Engineer: The target is a Suppressor of fused-like domain-containing protein from Acinetobacter, possibly just one domain of it: MKYTPEIQQICSVIVNTVISNDIFNDDCNLYYFEKENGTKRHQAVSTLRDDVNLHVIFSIPTNTRYIYITVSDGDANLIRQLFATLEDIEGHEQIGIGCVQLFDDTRLIENDVRGIILLPIITSDILNFLPTQLEINEVNYNFILVVFLSTKEYQQWETKGYDALIDYFIENEKDLVAFDLS

The starting design is a 68-residue minibinder: SPYTPEEELKIKFRAVEMYYRRKAKTGELSPEEARRELREKIQELIEEARRKGLDELAEWFEEKKREA

The two are predicted to dock like this:
Amino acid sequence: MKYTPEIQQICSVIVNTVISNDIFNDDCNLYYFEKENGTKRHQAVSTLRDDVNLHVIFSIPTNTRYIYITVSDGDANLIRQLFATLEDIEGHEQIGIGCVQLFDDTRLIENDVRGIILLPIITSDILNFLPTQLEINEVNYNFILVVFLSTKEYQQWETKGYDALIDYFIENEKDLVAFDLS
Amino acid sequence: SPYTPEEELKIKFRAVEMYYRRKAKTGELSPEEARRELREKIQELIEEARRKGLDELAEWFEEKKREA
């Protein structure tokens, strides 16, 4: 079994928290990527009951503290890989609300996805029922929303900062579940 | 986080604004309901800022609450 008892408990609590009502299908699939050092990055995927084209994708942290989560019409496998990368970055750098990360991946470029910004869970109409923090075995884990940035959105942030980016989101009615940002 | 606690709270404020503007626009909340709930969330931010000793930020949020 790839899961220790501790990881199984963390996974169970997080999955039950996310799949806690009738918003998402209770058929939640579990995945992982294994790194060369033996570290495993775990993720879970389900779909919306009202729209099976929308996936909820979330990380299940083991030695990090953020639960990266999003709802998206994009490829769930690609998004899982991005979350594994974010977890790797968290292990080596300070990461949190307002952080922007850039990615160079052909599948992202095809959709004009330049990167992501990490935002509070309240930002999402679908996910705002989730608690900000989740305590498991005296360890606090934090839900954090992953929001995809187009090239233009990244340029707003890079040149003018987070206030300008949020103004841009509001003005353009950013669709948080859309993965094609062209 | 590359942001200070003050900056993180300001980001949380903008996320709250964005959320309630969308709720009012979609009709899930009336404009009055959205404004009321926004003011309640800003009050929570005021209290968090004061707990963290960020009194100038708390006053800034008080102003935003009045403008809401």
């Amino acid at each position: 079994m790839k899961y220790t008892p501790e990881i199984q408990q963390i996974c169970s609590v997080i999955v039950n928290t996310v799949i806690s009502n009738d918003i998402f299908n209770d058929d939640c699939n579990l995945y992982y990527f294994e790194k060369e050092n033996g570290t495993k990055r775990h993720q879970a995927v389900s779909t919306l009951r009202d729209d099976v084209n929308l996936h909820v994708i979330f990380s299940i942290p083991t030695n990090t503290r953020y639960i990266y989560i999003t709802v998206s019409d994009g490829d769930a496998n690609l998004i899982r890989q991005l979350f594994a990368t974010l977890e790797d970055i968290e292990g080596h750098e300070q990461i949190g609300i307002g952080c922007v990360q850039l990615f160079d991946d052909t599948r992202l470029i095809e959709n004009d996805v330049r990167g992501i910004i990490l935002l509070p869970i309240i930002t999402s109409d679908i996910l705002n029922f989730l608690p900000t923090q989740l305590e498991i075995n005296e360890v606090n884990y934090n839900f954090i929303l992953v929001v995809f940035l187009s090239t233009k959105e990244y340029q707003q942030w890079e040149t003018k900062g987070y206030d300008a980016l949020i103004d841009y989101f509001i003005e353009n009615e950013k669709d948080l579940v859309a993965f094609d940002l062209s | 986080s590359p942001y200070t606690p003050e900056e993180e709270l300001k980001i949380k404020f903008r996320a709250v604004e964005m959320y309630y503007r969308r709720k009012a626009k979609t009709g899930e909340l009336s404009p009055e309901e959205a404004r009321r709930e926004l003011r309640e969330k800003i009050q929570e931010l005021i209290e968090e800022a004061r707990r963290k000793g960020l009194d100038e930020l708390a006053e800034w949020f008080e102003e935003k609450k009045r403008e809401a």

Where does it sit?

Analyst: Its N-terminal loop and first helix lie across target Ile97 to Cys99, Pro120 to Asn128, and Tyr162 to Glu173. All structures and outcomes here are computed, not measured. Each step edits the reference, meaning the best binder so far.

Engineer: Would Tyr3→Met with Arg14→Gln be predicted to bind less well than the reference?

Analyst: Yes, far less well, with no reliable placement on the target. In the reference, Tyr3 hydrogen-bonds to the backbone of target Gly98, and Arg14 forms salt bridges with target Asp163 and Asp167. Neutral glutamine cannot replace that charge pairing, though either edit could be responsible.

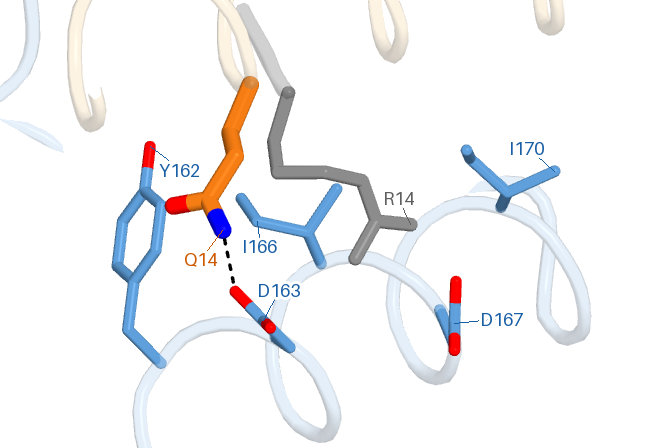
Arg14→Gln near target Asp163, Ile166 and Asp167, with the old side chain gray, the new one orange and target residues blue. Here and below, any dashes link polar atoms that lie close in one sampled model; the discussion ignores those that don't recur across predictions.

Engineer: What is the expected outcome of Arg39→Lys?

Analyst: Likely comparable, so the reference stays. This position on the second helix makes no lasting target contact with either side chain.

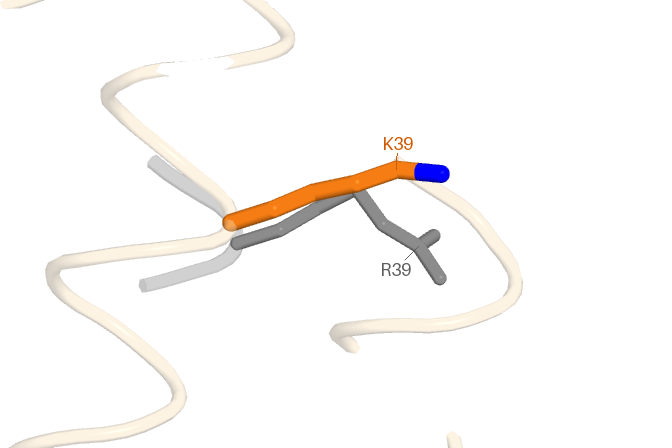
Arg39→Lys, with no target residue close enough to draw.

Engineer: What is the net effect of Ile11→Leu with Lys12→Ile?

Analyst: A predicted gain, and both carry forward. Leu11 keeps the contacts with target Ile97 and Tyr162 and adds a hydrogen bond from its own backbone to Tyr162. Ile12, like the lysine, rests against target Ile97 and Pro120. That greasy patch plausibly prefers an uncharged neighbor, but the edits share the credit.

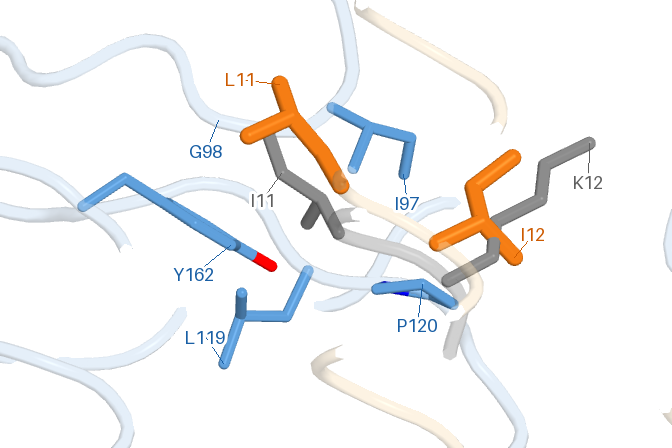
Ile11→Leu and Lys12→Ile beside target Ile97, Pro120 and Tyr162.

Engineer: Would Ser1→Arg with Lys23→Arg be expected to weaken binding?

Analyst: Yes, and both are dropped. Ser1's backbone hydrogen bond to target Ile95 disappears, as does Pro2's contact with target Cys99. Arg23 only grazes target Asp125, where lysine makes a salt bridge. Either region could account for the loss.

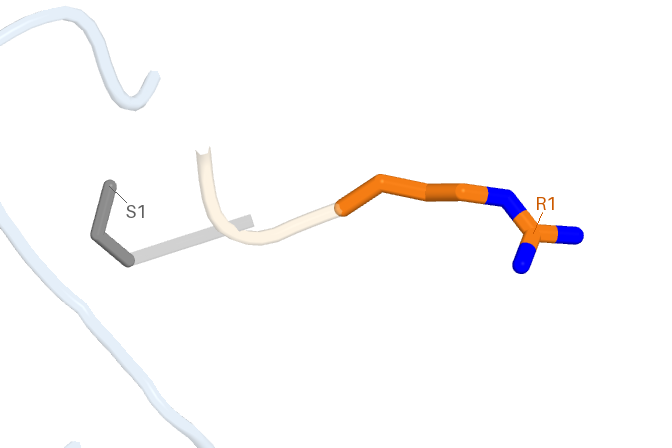
Ser1→Arg, with the old binder laid onto the new pose and no target residue close enough to draw.

Engineer: What is the outlook for Ala15→Asp with Val16→Met?

Analyst: Likely severely impaired, and the model cannot settle on a binding mode. In the reference, Ala15 sits against target Pro120 and Val16 brushes target Ile122. Burying a carboxylate against proline is probably costly, though the longer methionine may contribute.

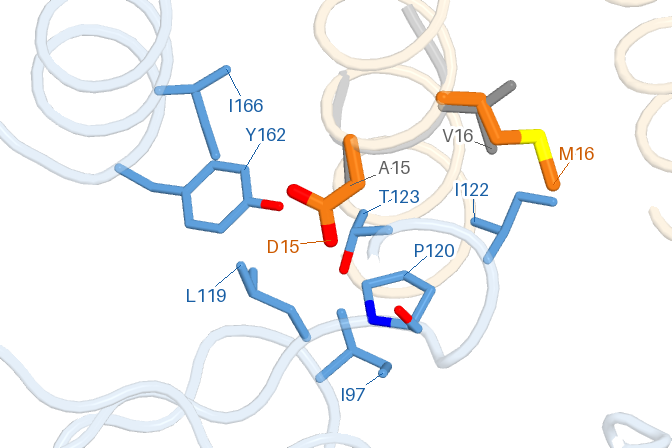
Ala15→Asp and Val16→Met, laid onto the earlier design's pose near target Pro120 and Ile122.

Engineer: What net change comes from Ser1→Thr with Glu8→Tyr?

Analyst: A large predicted loss. Tyr8 meets target Ile97 as glutamate does, but Thr1 lacks the backbone bond to target Ile95, and Pro2 again leaves target Cys99. That suggests a sensitive N-terminus without clearing the tyrosine.

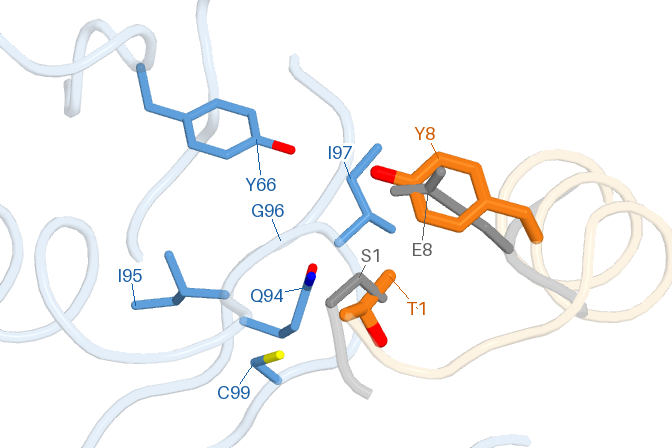
Ser1→Thr and Glu8→Tyr near target Gln94, Ile95, Ile97 and Cys99.

Engineer: Would Arg21→Gln with Lys23→Arg bind less well in the model?

Analyst: No, about as well, and the reference stands. Position 21 only skims target Ile170 either way. Arg23 again gives up the salt bridge to target Asp125, so Ser1→Arg looks the likelier cause of the earlier loss involving Arg23.

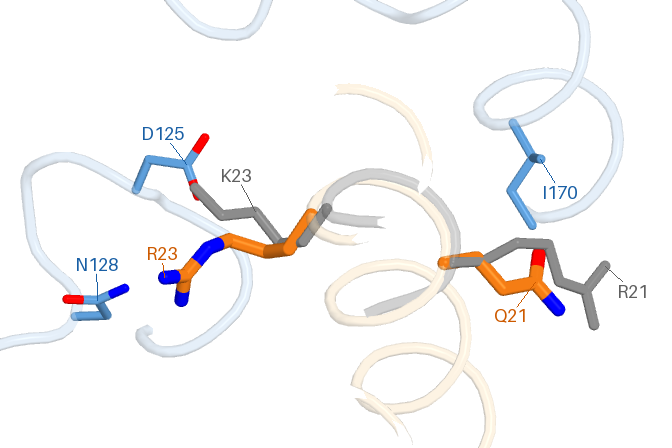
Arg21→Gln and Lys23→Arg near target Asp125, Asn128 and Ile170.

Engineer: What should we expect from Glu8→Asn with Ile12→Arg?

Analyst: Likely much weaker binding. Asn8 mostly withdraws from target Ile97, while Arg12 still lies against target Ile97 and Pro120. Its bulky charged group may suit that nonpolar surface poorly, although the starting design accommodates lysine there.

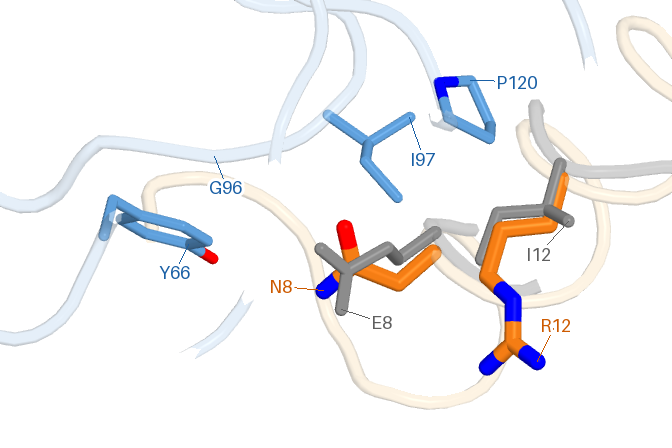
Glu8→Asn and Ile12→Arg near target Gly96, Ile97 and Pro120.

Engineer: What is the overall effect of Glu8→Tyr with Tyr19→Glu?

Analyst: A large predicted loss, with no trustworthy complex. In the reference, Tyr19 covers target Ile122 and Thr123 and hydrogen-bonds to target Asp125 and Asn128. Glutamate removes the ring and would bring negative charge near Asp125. However, Tyr8 also appears in an earlier losing pair, so the cause stays uncertain.

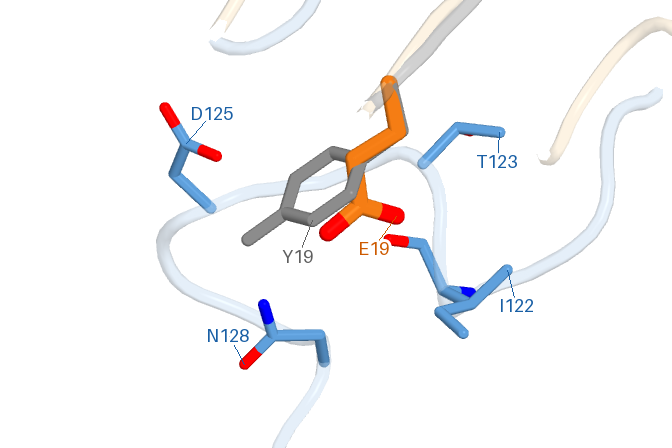
Tyr19→Glu beside target Ile122, Thr123, Asp125 and Asn128.

Engineer: Would Met18→Ala be predicted to bind less well?

Analyst: No, better, and it becomes the reference. Methionine reaches target Thr123, Ile166, Phe169 and Ile170, while alanine keeps only Ile170. Elsewhere, Glu8 gains a hydrogen bond to the backbone of target Ile97 and Arg21 a salt bridge to target Asp167, while Lys25 loses its bridge to target Glu173. The helix may settle differently, but these contacts do not clearly explain the gain.

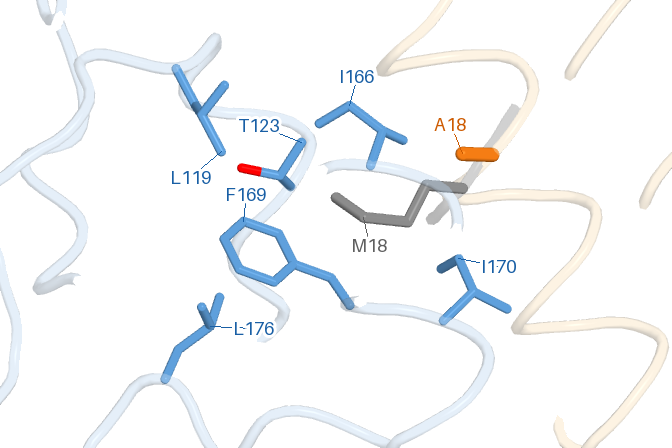
Met18→Ala near target Thr123, Ile166, Phe169 and Ile170.

Engineer: What is the forecast for Ala18→Met with Arg22→Ile?

Analyst: Likely greatly improved, and both are kept. Met18 regains its hydrophobic contacts, and Arg14 again meets target Ile166. Ile22 gives up arginine's salt bridge to target Asp125 and lies against target Ile170 and Glu173. This design differs from the previous Met18 reference only at position 22, so isoleucine earns the advantage over that design, probably as a compact nonpolar partner for Ile170.

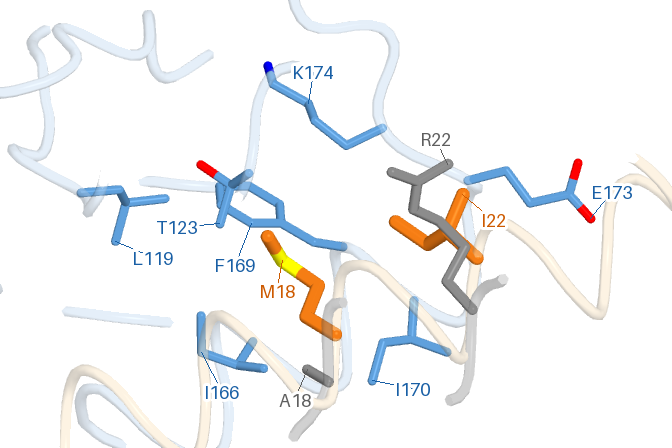
Ala18→Met and Arg22→Ile near target Thr123, Phe169, Ile170 and Glu173.

Engineer: What is the net result of Ile22→Tyr with Lys25→Tyr?

Analyst: A large predicted loss. Tyr22 leaves target Ile170 and Glu173 and just reaches target Lys174. Tyr25 hydrogen-bonds to Glu173 but lacks lysine's bonds to the backbone of target Ile170 and Glu171. The distant N-terminus loses contacts too, suggesting that one or both rings shift the binder.

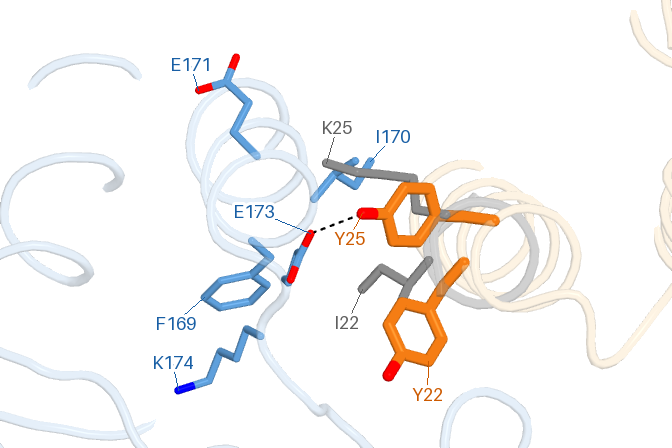
Ile22→Tyr and Lys25→Tyr near target Ile170, Glu171, Glu173 and Lys174.

Engineer: Would Tyr3→His lower the predicted binding?

Analyst: No, it is about the same, and Tyr3 stays. Histidine trades the contact with target Gly98 for a glancing one with target Ile97, so that contact seems dispensable.

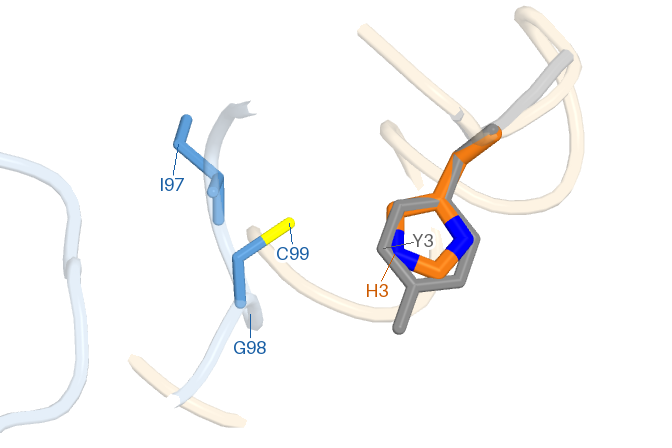
Tyr3→His near target Ile97, Gly98 and Cys99.

Engineer: What is expected of Ser1→Phe with Met18→Ile?

Analyst: Likely heavily impaired, with no dependable docking. In the reference, Ser1's backbone bonds to target Gln94 and Ile95, and Met18 extends toward target Phe169. Branched isoleucine may fit worse than flexible methionine or small alanine, but every pair replacing Ser1 fares poorly, so neither edit can be singled out.

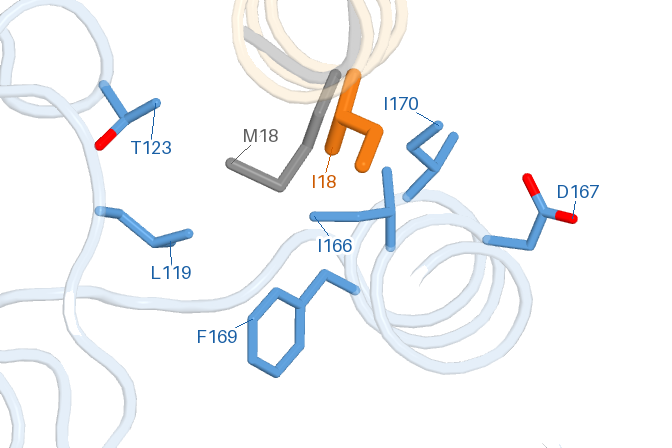
Met18→Ile, laid onto the earlier design's pose near target Thr123, Ile166, Phe169 and Ile170.

Engineer: What net effect does Val16→Ile with Lys23→Glu have?

Analyst: None predicted, so neither is kept. Ile16 meets target Ile122 as valine does. Glu23 replaces the salt bridge to target Asp125 with a like-charge approach, while a similar approach by binder Glu28 disappears. Again, the bridge seems to matter little.

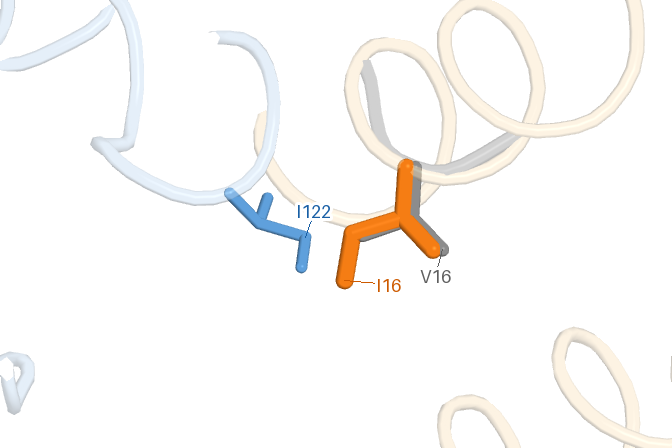
Val16→Ile beside target Ile122.

Engineer: Would Arg14→His be expected to bind less well?

Analyst: Yes, far less well. Arginine lies along target Tyr162 and Ile166, hydrogen-bonds to the backbone of Asp163, and pairs with the charges of Asp163 and Asp167. Shorter, mostly neutral histidine keeps only faint contact. This isolated edit suggests that reach and charge matter here, and points to Arg14→Gln in the first step's loss.

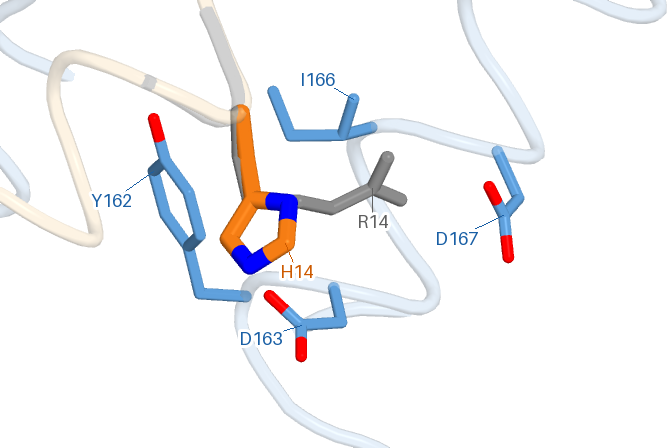
Arg14→His near target Tyr162, Asp163, Ile166 and Asp167.

Engineer: What is the expected outcome of Glu8→Asn with Glu28→Asp?

Analyst: Likely comparable, leaving the reference unchanged. Position 8 only brushes target Ile97 either way, and Asp28, in the loop after the first helix, still puts negative charge near target Asp125. Tolerance of Asn8 points to Ile12→Arg in their earlier joint loss, although the reference has since changed.

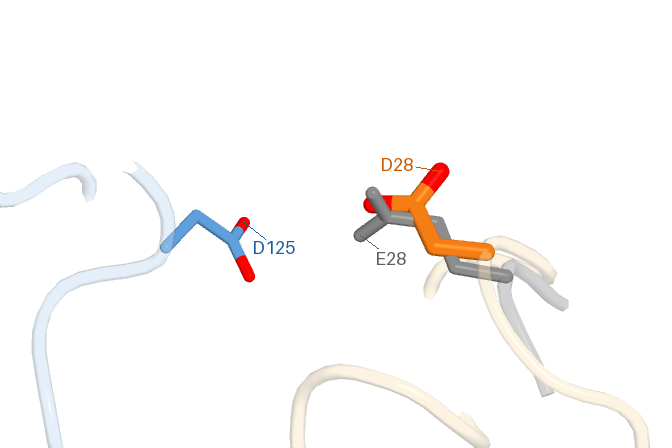
Glu28→Asp near target Asp125.

Engineer: Which design is best overall?

Analyst: The one carrying Ile11→Leu, Lys12→Ile and Arg22→Ile, predicted to bind far better than the start, with a confidently modelled interface: SPYTPEEELKLIFRAVEMYYRIKAKTGELSPEEARRELREKIQELIEEARRKGLDELAEWFEEKKREA

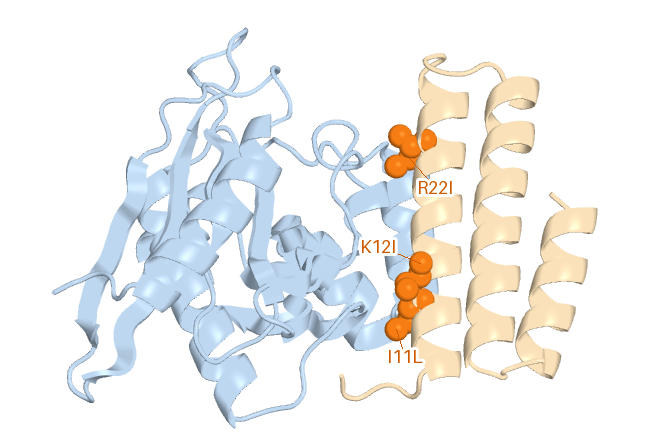
The final complex, with the target pale blue, the binder pale orange and side chains differing from the start as orange spheres.

Engineer: What does this target want from a binder?

Analyst: The predictions favor a helix with a largely nonpolar face: Leu11 and Ile12 against target Ile97, Tyr162 and Pro120, small Ala15 beside Pro120, and Ile22 against Ile170. Met18 fills the space by target Phe169, though alanine does better when position 22 is arginine.

Among polar contacts, the clearest preference is long, positive Arg14 facing target Asp163 and Asp167. Paired edits also support keeping Ser1 near target Ile95, Tyr19 by Asp125 and Asn128, and Lys25 by the backbone of Ile170 and Glu171. Positions 3, 21, 23, 28 and 39 tolerate some change, and salt bridges to Asp125 appear dispensable.

The predictions argue against histidine or glutamine at 14 and, less certainly, against arginine at 12, acids at 15 or 19, and bulky rings at 8, 22 or 25.